The target is a bacterial DM13 domain-containing protein: MNCKTILASLTALVIAATSSIAQDSHKSGPFQGPKANKGSVTHTTQDGKSTLTLSDDFVPPQTPDPHWQVVDSNGKTYLLDRLMTKSQKVKKSIVVPEYVPDIAKVQIWCAFAETNLGEAAFDHPVK

The starting nanobody, numbered sequentially rather than by an antibody scheme: EVQLVESGGGVVQPGGSLRLSCAASGFTFSDYSMYWYRQAAGIERELIASILVDGFTLYVDSVKGRFTISRDNSENTMYLQMNSLRAEDTGLYYCAARDTEDVRFNREDMYWGQGTLVTVSS

Co-folded model of the target and the binder:
């Protein structure tokens, strides 16, 4: 009876090739704030690489010098890349530096005025 | 022809107040974000305050709580109320207007006034 051996091989192949190891993805709630109040952010972990991606309906604030900023589960903030490229396009996706331990919130930060323009929170901190 | 004309500069004691005005013409004022820049001697011109088309205001930390930017779209005029003036506020104050609100790129697409001098000295 070879059916159990075939099922064991298929199960092992599916488990070894399953997407549960390849990619992990979590979506925030909506942005809330005075100038960044549309859209959401998705956190993706793939092969230990942490990436944040803005939703297609995100509207960048028209303020001087907006940045990506993140807040970890302990409330510590990390100022990250400029939101806008040199060609004035939204940098829709960033790689989160390894020194950020987890992410509770993503903020759009005005570096000129040192103020939070809006933030999107995850239900649980993501890593 | 686009024109921005600053006025209201002068000499004032520390702790004093001044109100600057910027009269604009040659464009649809209500469609533009407006800016105040300051240039002290030997220093690059710095952005100190902005007022967006919807009236949202932003300030550099050194002027927060002391300076107030405002606009009157019916008079095509922007203002800067400067209170609690300090010696380090001395400089040329420029009005600027921009057809984009992101000033961090090296493209000179702003309209500029000629500047009004503010001197804070005892």
């Amino acid at each position: 009876m070879n059916c159990k051996t075939i099922l064991a091989s298929l199960t092992a192949l599916v488990i070894a090739a399953t997407s549960s190891i390849a990619q992990d993805s979590h979506k925030s709630g909506p942005f809330q704030g005075p100038k960044a109040n549309k859209g959401s952010v998705t956190h993706t972990t793939q092969d230990g690489k942490s990436t944040l991606t803005l939703s297609d309906d995100f509207v960048p604030p028209q303020t001087p010098d907006p940045h990506w900023q993140v807040v970890d589960s302990n409330g510590k903030t990390y100022l990250l890349d400029r939101l806008m490229t040199k060609s004035q396009k939204v940098k829709k996706s960033i790689v989160v530096p390894e020194y950020v331990p987890d992410i509770a919130k993503v903020q759009i930060w005005c570096a000129f005025a040192e103020t939070n323009l809006g933030e999107a929170a995850f239900d649980h901190p993501v890593k | 022809e686009v024109q921005l004309v600053e006025s209201g500069g002068g000499v004032v004691q520390p702790g004093g107040s001044l109100r600057l005005s910027c009269a604009a013409s040659g464009f649809t004022f209500s469609d533009y974000s407006m800016y105040w820049y300051r240039q002290a001697a030997g220093i690059e011109r710095e952005l100190i305050a902005s007022i967006l088309v919807d009236g949202f205001t932003l300030y550099v930390d050194s002027v927060k709580g002391r300076f107030t930017i405002s606009r009157d779209n019916s008079e095509n005029t922007m203002y800067l109320q400067m209170n609690s003036l300090r010696a380090e506020d001395t400089g040329l104050y420029y009005c600027a207007a921009r057809d984009t609100e992101d000033v961090r790129f090296n493209r000179e697409d702003m309209y500029w006034g000629q500047g009004t001098l503010v001197t804070v000295s005892s």

All structures and binding outcomes here are computed predictions, and none has been measured in an experiment.

## F56Y/Y59L/E101K

In the nanobody's CDR2, F56 rests against target P34 and K35, and Y59 grazes target F112 and A113. In CDR3, E101 meets target Q62. What does F56Y/Y59L/E101K do?

The variant ranks far worse than the starting design, which remains the current lead. It has no reliable modelled pose, so the effects of the added hydroxyl, the lost ring and the reversed charge cannot be separated.

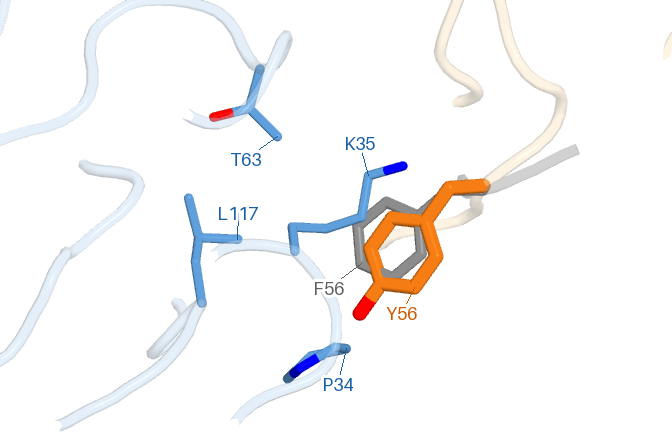
F56Y, with the old side chain in gray, the new one in orange, and target P34, K35, T63 and L117 in blue. Only one of the repeated predictions is pictured each time, with dashes for its possible hydrogen bonds; a bond that most other predictions lack is treated as absent in the text.

## F56T/Y59M

What if F56T/Y59M replaces both rings, the one against target P34 and K35 and the one skimming target F112 and A113?

The pair is predicted to be strongly deleterious, and no dependable complex emerges. Threonine may be too short to cover the proline and lysine as a ring does, though Y59M could also contribute.

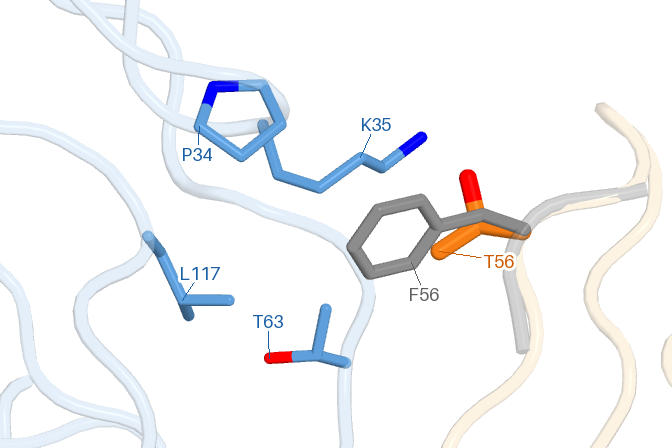
F56T overlaid on the earlier pose, near target P34 and K35.

## Y59N/R104M/F105Y

Binder R104 sits near the like charge of target R82, F105 lies against target K86 and Q88, and Y59 brushes target F112 and A113. How does Y59N/R104M/F105Y fare?

It is predicted to be neutral, and the current lead stays. M104 meets target Q88, Y105 lies against target P64, and N59 remains peripheral. Position 59 appears not to need its ring, and removing the charge at 104 brings no net gain in this combination.

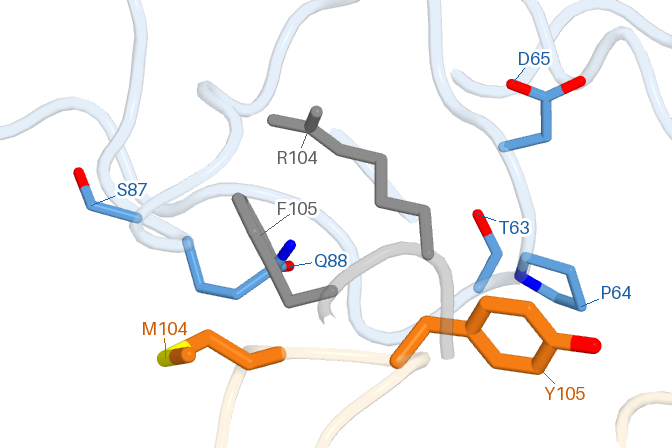
R104M/F105Y near target P64 and Q88, with the old binder overlaid on the new pose.

## L58H/E101S

L58 in CDR2 nestles among target T63, C110, F112 and A113, while binder E101 leans on target Q62. What comes of L58H/E101S?

Predicted binding diminishes sharply, leaving no trustworthy pose. A polar histidine plausibly suits this largely nonpolar patch less well than leucine, but its effect is mixed with that of E101S.

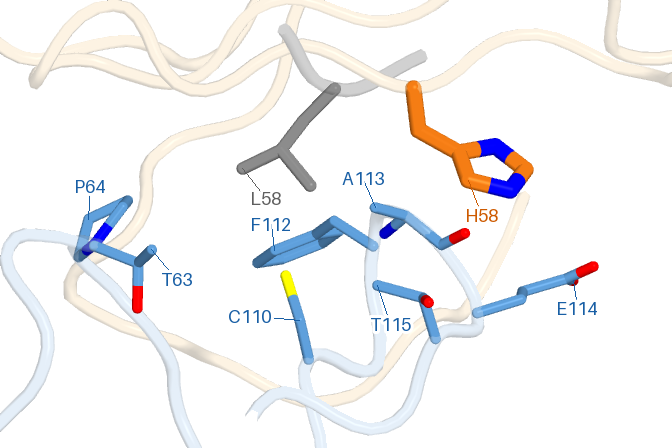
L58H among target T63, C110, F112 and A113.

## L52N/L58A/T100E

Binder L52 lightly touches target K35, Q62 and T63, L58 occupies the patch around target F112, and T100 has no consistent partner. Where does L52N/L58A/T100E rank?

It ranks far worse, and the nanobody cannot be placed with confidence. Giving up both leucines removes much of CDR2's hydrophobic surface, a likely cost whatever the new charge does.

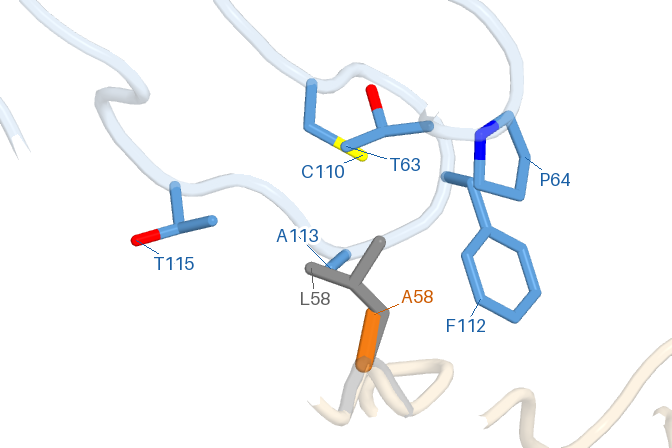
L58A overlaid on the earlier pose, facing target T63, C110, F112 and A113.

## L58A/E101D

L58A/E101D trims the leucine lying against target T63, C110, F112 and A113, and shortens the acidic side chain beside target Q62. How does the complex respond?

The effect is predicted to be strongly deleterious, again without a credible pose. Because E101D keeps its charge, suspicion falls mainly on alanine, whose methyl group cannot fill the space of a leucine.

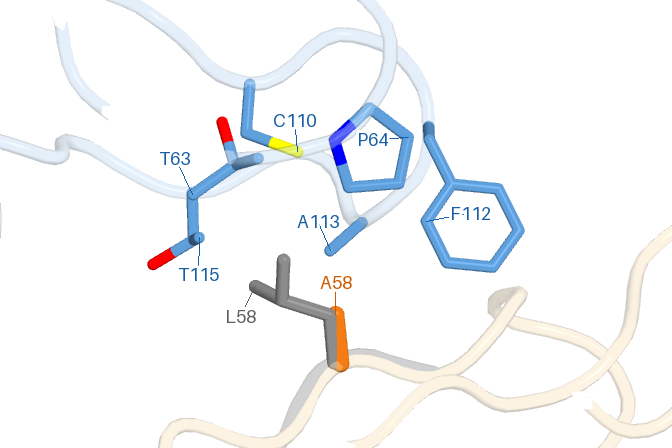
L58A superimposed on the earlier pose, with target C110, F112 and A113 nearby.

## T100H/R104Y

Binder T100 makes no lasting contact, and R104 holds its positive charge near target R82. What happens when T100H/R104Y gives each a ring?

The variant is predicted to boost binding and becomes the current lead. Y104 lies across target M84, T85, K86 and Q88, while H100 only grazes target Q62. Elsewhere, binder Y35 reaches target P64, V103 meets target M84, and R98 hydrogen bonds to the backbone of target Q62, although binder K64 stops packing against target A113. The tyrosine is the likelier contributor, since it trades charge repulsion for a broad packing surface.

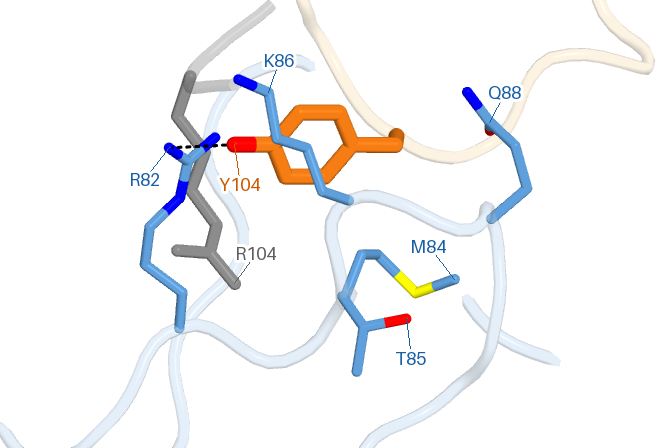
R104Y near target R82, M84, T85, K86 and Q88, with the old binder overlaid on the new pose.

## L58A/V103L/Y104R

Binder V103 and Y104 now both touch target M84 and Q88, and L58 still sits by target C110 and F112. What is the effect of L58A/V103L/Y104R?

It ranks far worse than the current lead and yields no reliable complex. The variant probably weakens two sites at once, leaving a gap at 58 and restoring the positive charge at 104.

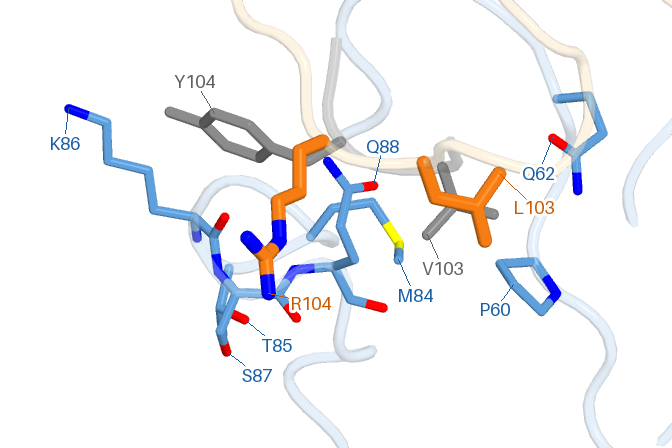
V103L/Y104R overlaid on the earlier pose, beside target M84, K86 and Q88.

## F56Y/H100T/R107E

Binder F56 covers target P34 and K35, H100 skims target Q62, and R107 has no regular partner. How does F56Y/H100T/R107E compare?

It is predicted to be beneficial, and all three substitutions carry forward. Y56 keeps the same partners, T100 still only brushes target Q62, and E107 makes no stable contact. Binder Y104 gains target P60, while Y35, L52 and V103 lose their packing against target P64, Q62 and M84, respectively.

These contacts do not clearly explain the gain. They do suggest that tyrosine fits at 56 and that the histidine at 100 is dispensable.

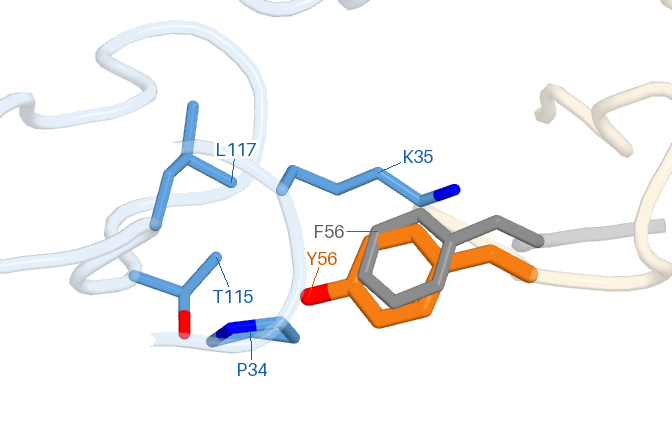
F56Y beside target P34, K35, T115 and L117.

## Y104F/F105L

In the current lead, Y104 touches target P60, M84, Q88 and V90, and F105 rests on target T63 and P64. What follows from the conservative pair Y104F/F105L?

It is predicted to diminish binding. F104 keeps target M84 and Q88 but exchanges P60 and V90 for R82, T85 and K86, and L105 retains only target P64. Binder D102 gains a hydrogen bond to target Q88, while R98 loses its bond to target Q62. The hydroxyl may help position the ring at 104, or leucine may cover too little at 105.

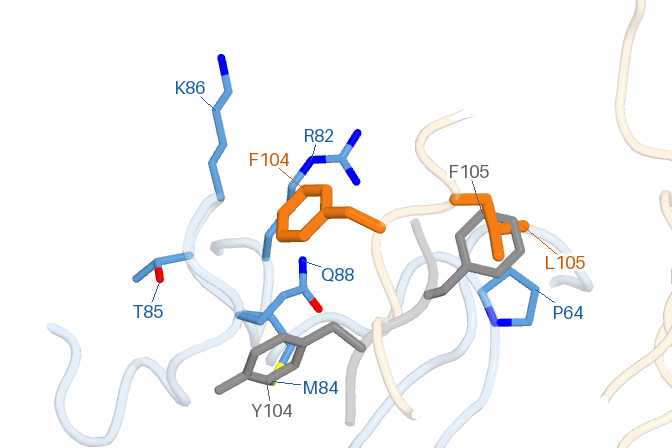
Y104F/F105L near target P64, R82, M84 and Q88, with the old binder overlaid on the new pose.

## S50Y/Y59I/T100Q

Binder S50 makes only glancing contact with target P64 and F112, as Y59 does with target F112 and A113, and T100 with target Q62. What does S50Y/Y59I/T100Q bring?

The combination ranks far worse. Y50 presses against target P64 and F112, but the nanobody shifts. Its L47, Y56 and L58 lose target P64, P34 and T63, respectively, even as other contacts form. A bulky ring in place of serine may push the binder out of its seat.

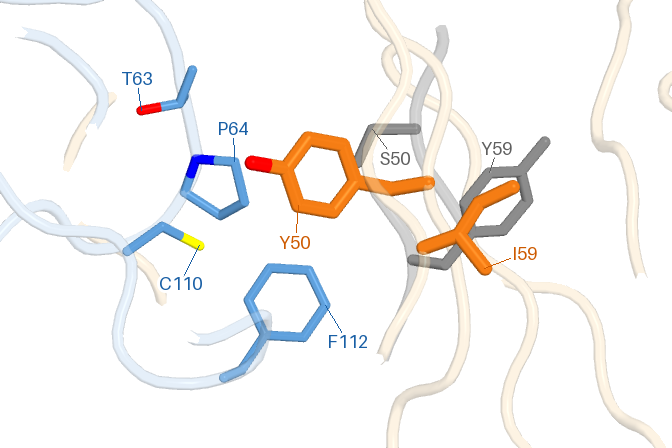
S50Y/Y59I with target T63, P64, C110 and F112.

## L58F/R98Q/D102E

Binder L58 fits against target T63, C110, F112 and A113. R98 hydrogen bonds to the backbone of target Q62, a residue that D102 just brushes. How does L58F/R98Q/D102E turn out?

It is predicted to be strongly deleterious. F58 loses target C110 and extends to T115 and L117, while Q98 and E102 only graze target Q62. A flat, rigid ring may fit this patch less well than a branched leucine, though the CDR3 substitutions cannot be ruled out.

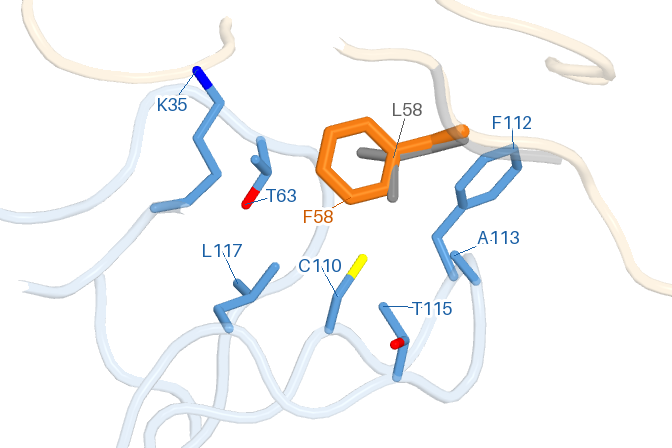
L58F among target T63, C110, F112, T115 and L117.

## L58A/T100E/Y104R

What about L58A/T100E/Y104R, which alters the leucine by target F112, the threonine skimming target Q62 and the tyrosine against target P60, M84, Q88 and V90?

Predicted binding diminishes greatly, and no convincing pose remains. As with the other L58A variants, lost hydrophobic packing is a likely cause, here probably compounded by removing the ring at 104.

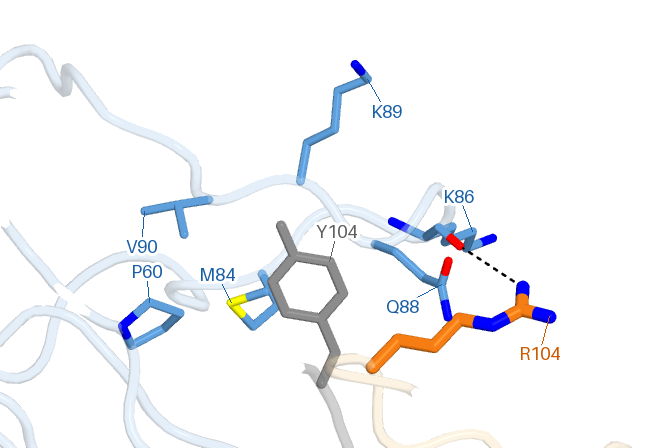
Y104R near target P60, M84, Q88 and V90.

## D102L/Y104N/N106T

Within CDR3, D102 lightly touches target Q62, Y104 spans target P60, M84, Q88 and V90, and N106 leans on target Q88. Where does D102L/Y104N/N106T land?

It ranks far worse. N104 keeps target M84 and Q88 and hydrogen bonds to the backbone of T85, but no longer reaches P60 or V90. Binder L102 and T106 make only faint contact. The new hydrogen bond apparently cannot make up for the lost packing.

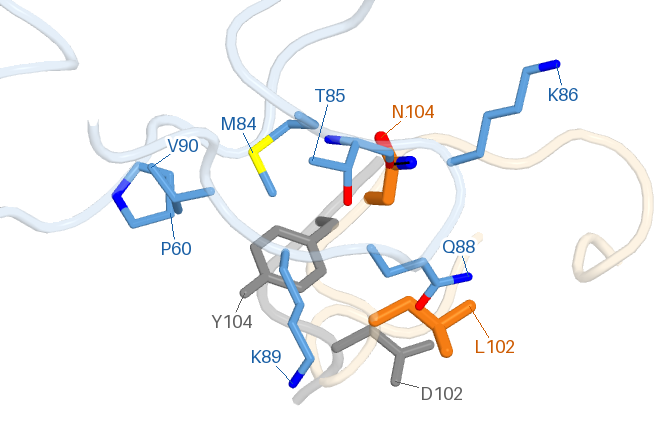
D102L/Y104N with target P60, M84, T85, Q88 and V90.

## Y104R/N106S

Y104R/N106S leaves CDR2 alone, replacing the ring by target P60, M84, Q88 and V90 and the asparagine against target Q88. What is the result?

The pair is predicted to be deleterious. R104 retains only target Q88, which S106 scarcely reaches. Arginine probably makes a poor substitute for a ring on a partly hydrophobic surface bordered by basic residues, and the shorter serine may add to the cost.

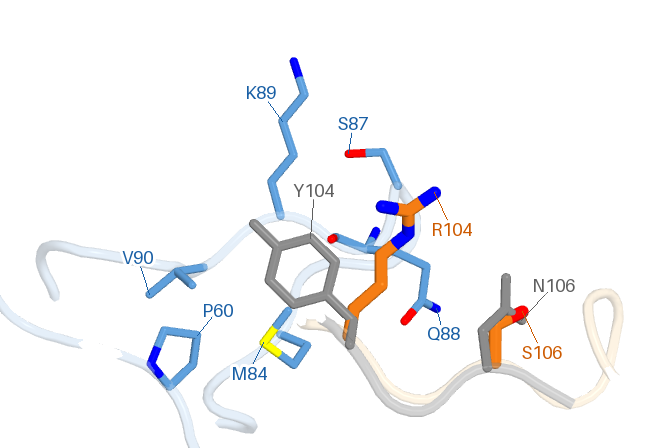
Y104R/N106S beside target P60, M84, Q88 and V90.

## R98L/D102E

Binder R98 donates a hydrogen bond to the backbone of target Q62, and D102 sits at the edge of that residue. What does R98L/D102E do?

The variant ranks better and becomes the current lead. Neither L98 nor E102 touches the target consistently, so direct contacts do not account for the gain, and an effect on the shape of CDR3 is only a possibility. The arginine's hydrogen bond appears dispensable, which strengthens the suspicion of L58F in L58F/R98Q/D102E.

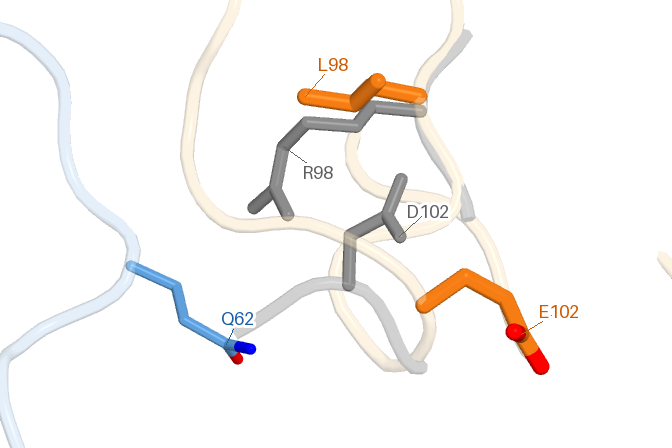
R98L/D102E with target Q62.

## What the predictions favor

The best design of the series is F56Y/R98L/D102E/R104Y/R107E, which ranks far better than the start and has a confidently modelled interface: EVQLVESGGGVVQPGGSLRLSCAASGFTFSDYSMYWYRQAAGIERELIASILVDGYTLYVDSVKGRFTISRDNSENTMYLQMNSLRAEDTGLYYCAALDTEEVYFNEEDMYWGQGTLVTVSS

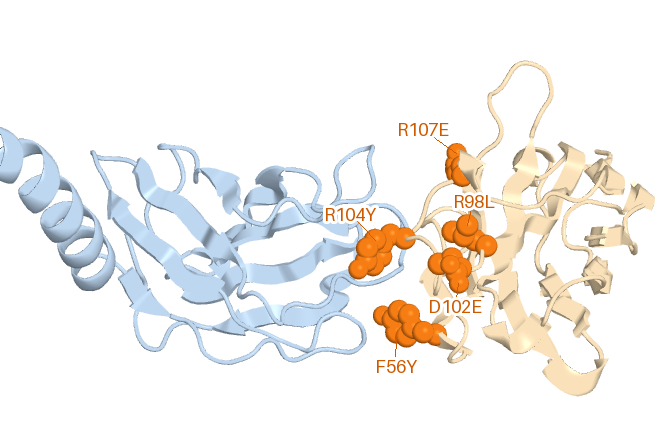
The final complex, with the target in pale blue, the binder in pale orange and the side chains that differ from the start as orange spheres.

Substitutions always come in groups here, so preferences at single positions are inferred. In CDR2, the predictions favor leucine at 58 against target T63, C110, F112 and A113, and an aromatic ring at 56 over target P34 and K35. Binder D54 forms a salt bridge with target K35, and framework L47 and V60 rest against target F112, though these positions are never varied.

In CDR3, they favor tyrosine at 104 against target P60, Q62, M84 and Q88. It is supported by an aromatic residue at 105 near target P64, asparagine at 106 beside target Q88, and T100, whose backbone hydrogen bonds to target Q62.

The predictions argue against alanine, histidine or phenylalanine at 58, a small side chain at 56, a bulky one at 50, and replacing Y104 with arginine, asparagine or perhaps even phenylalanine. Overall, they favor keeping L58 and Y104 well seated over adding contacts that disturb them.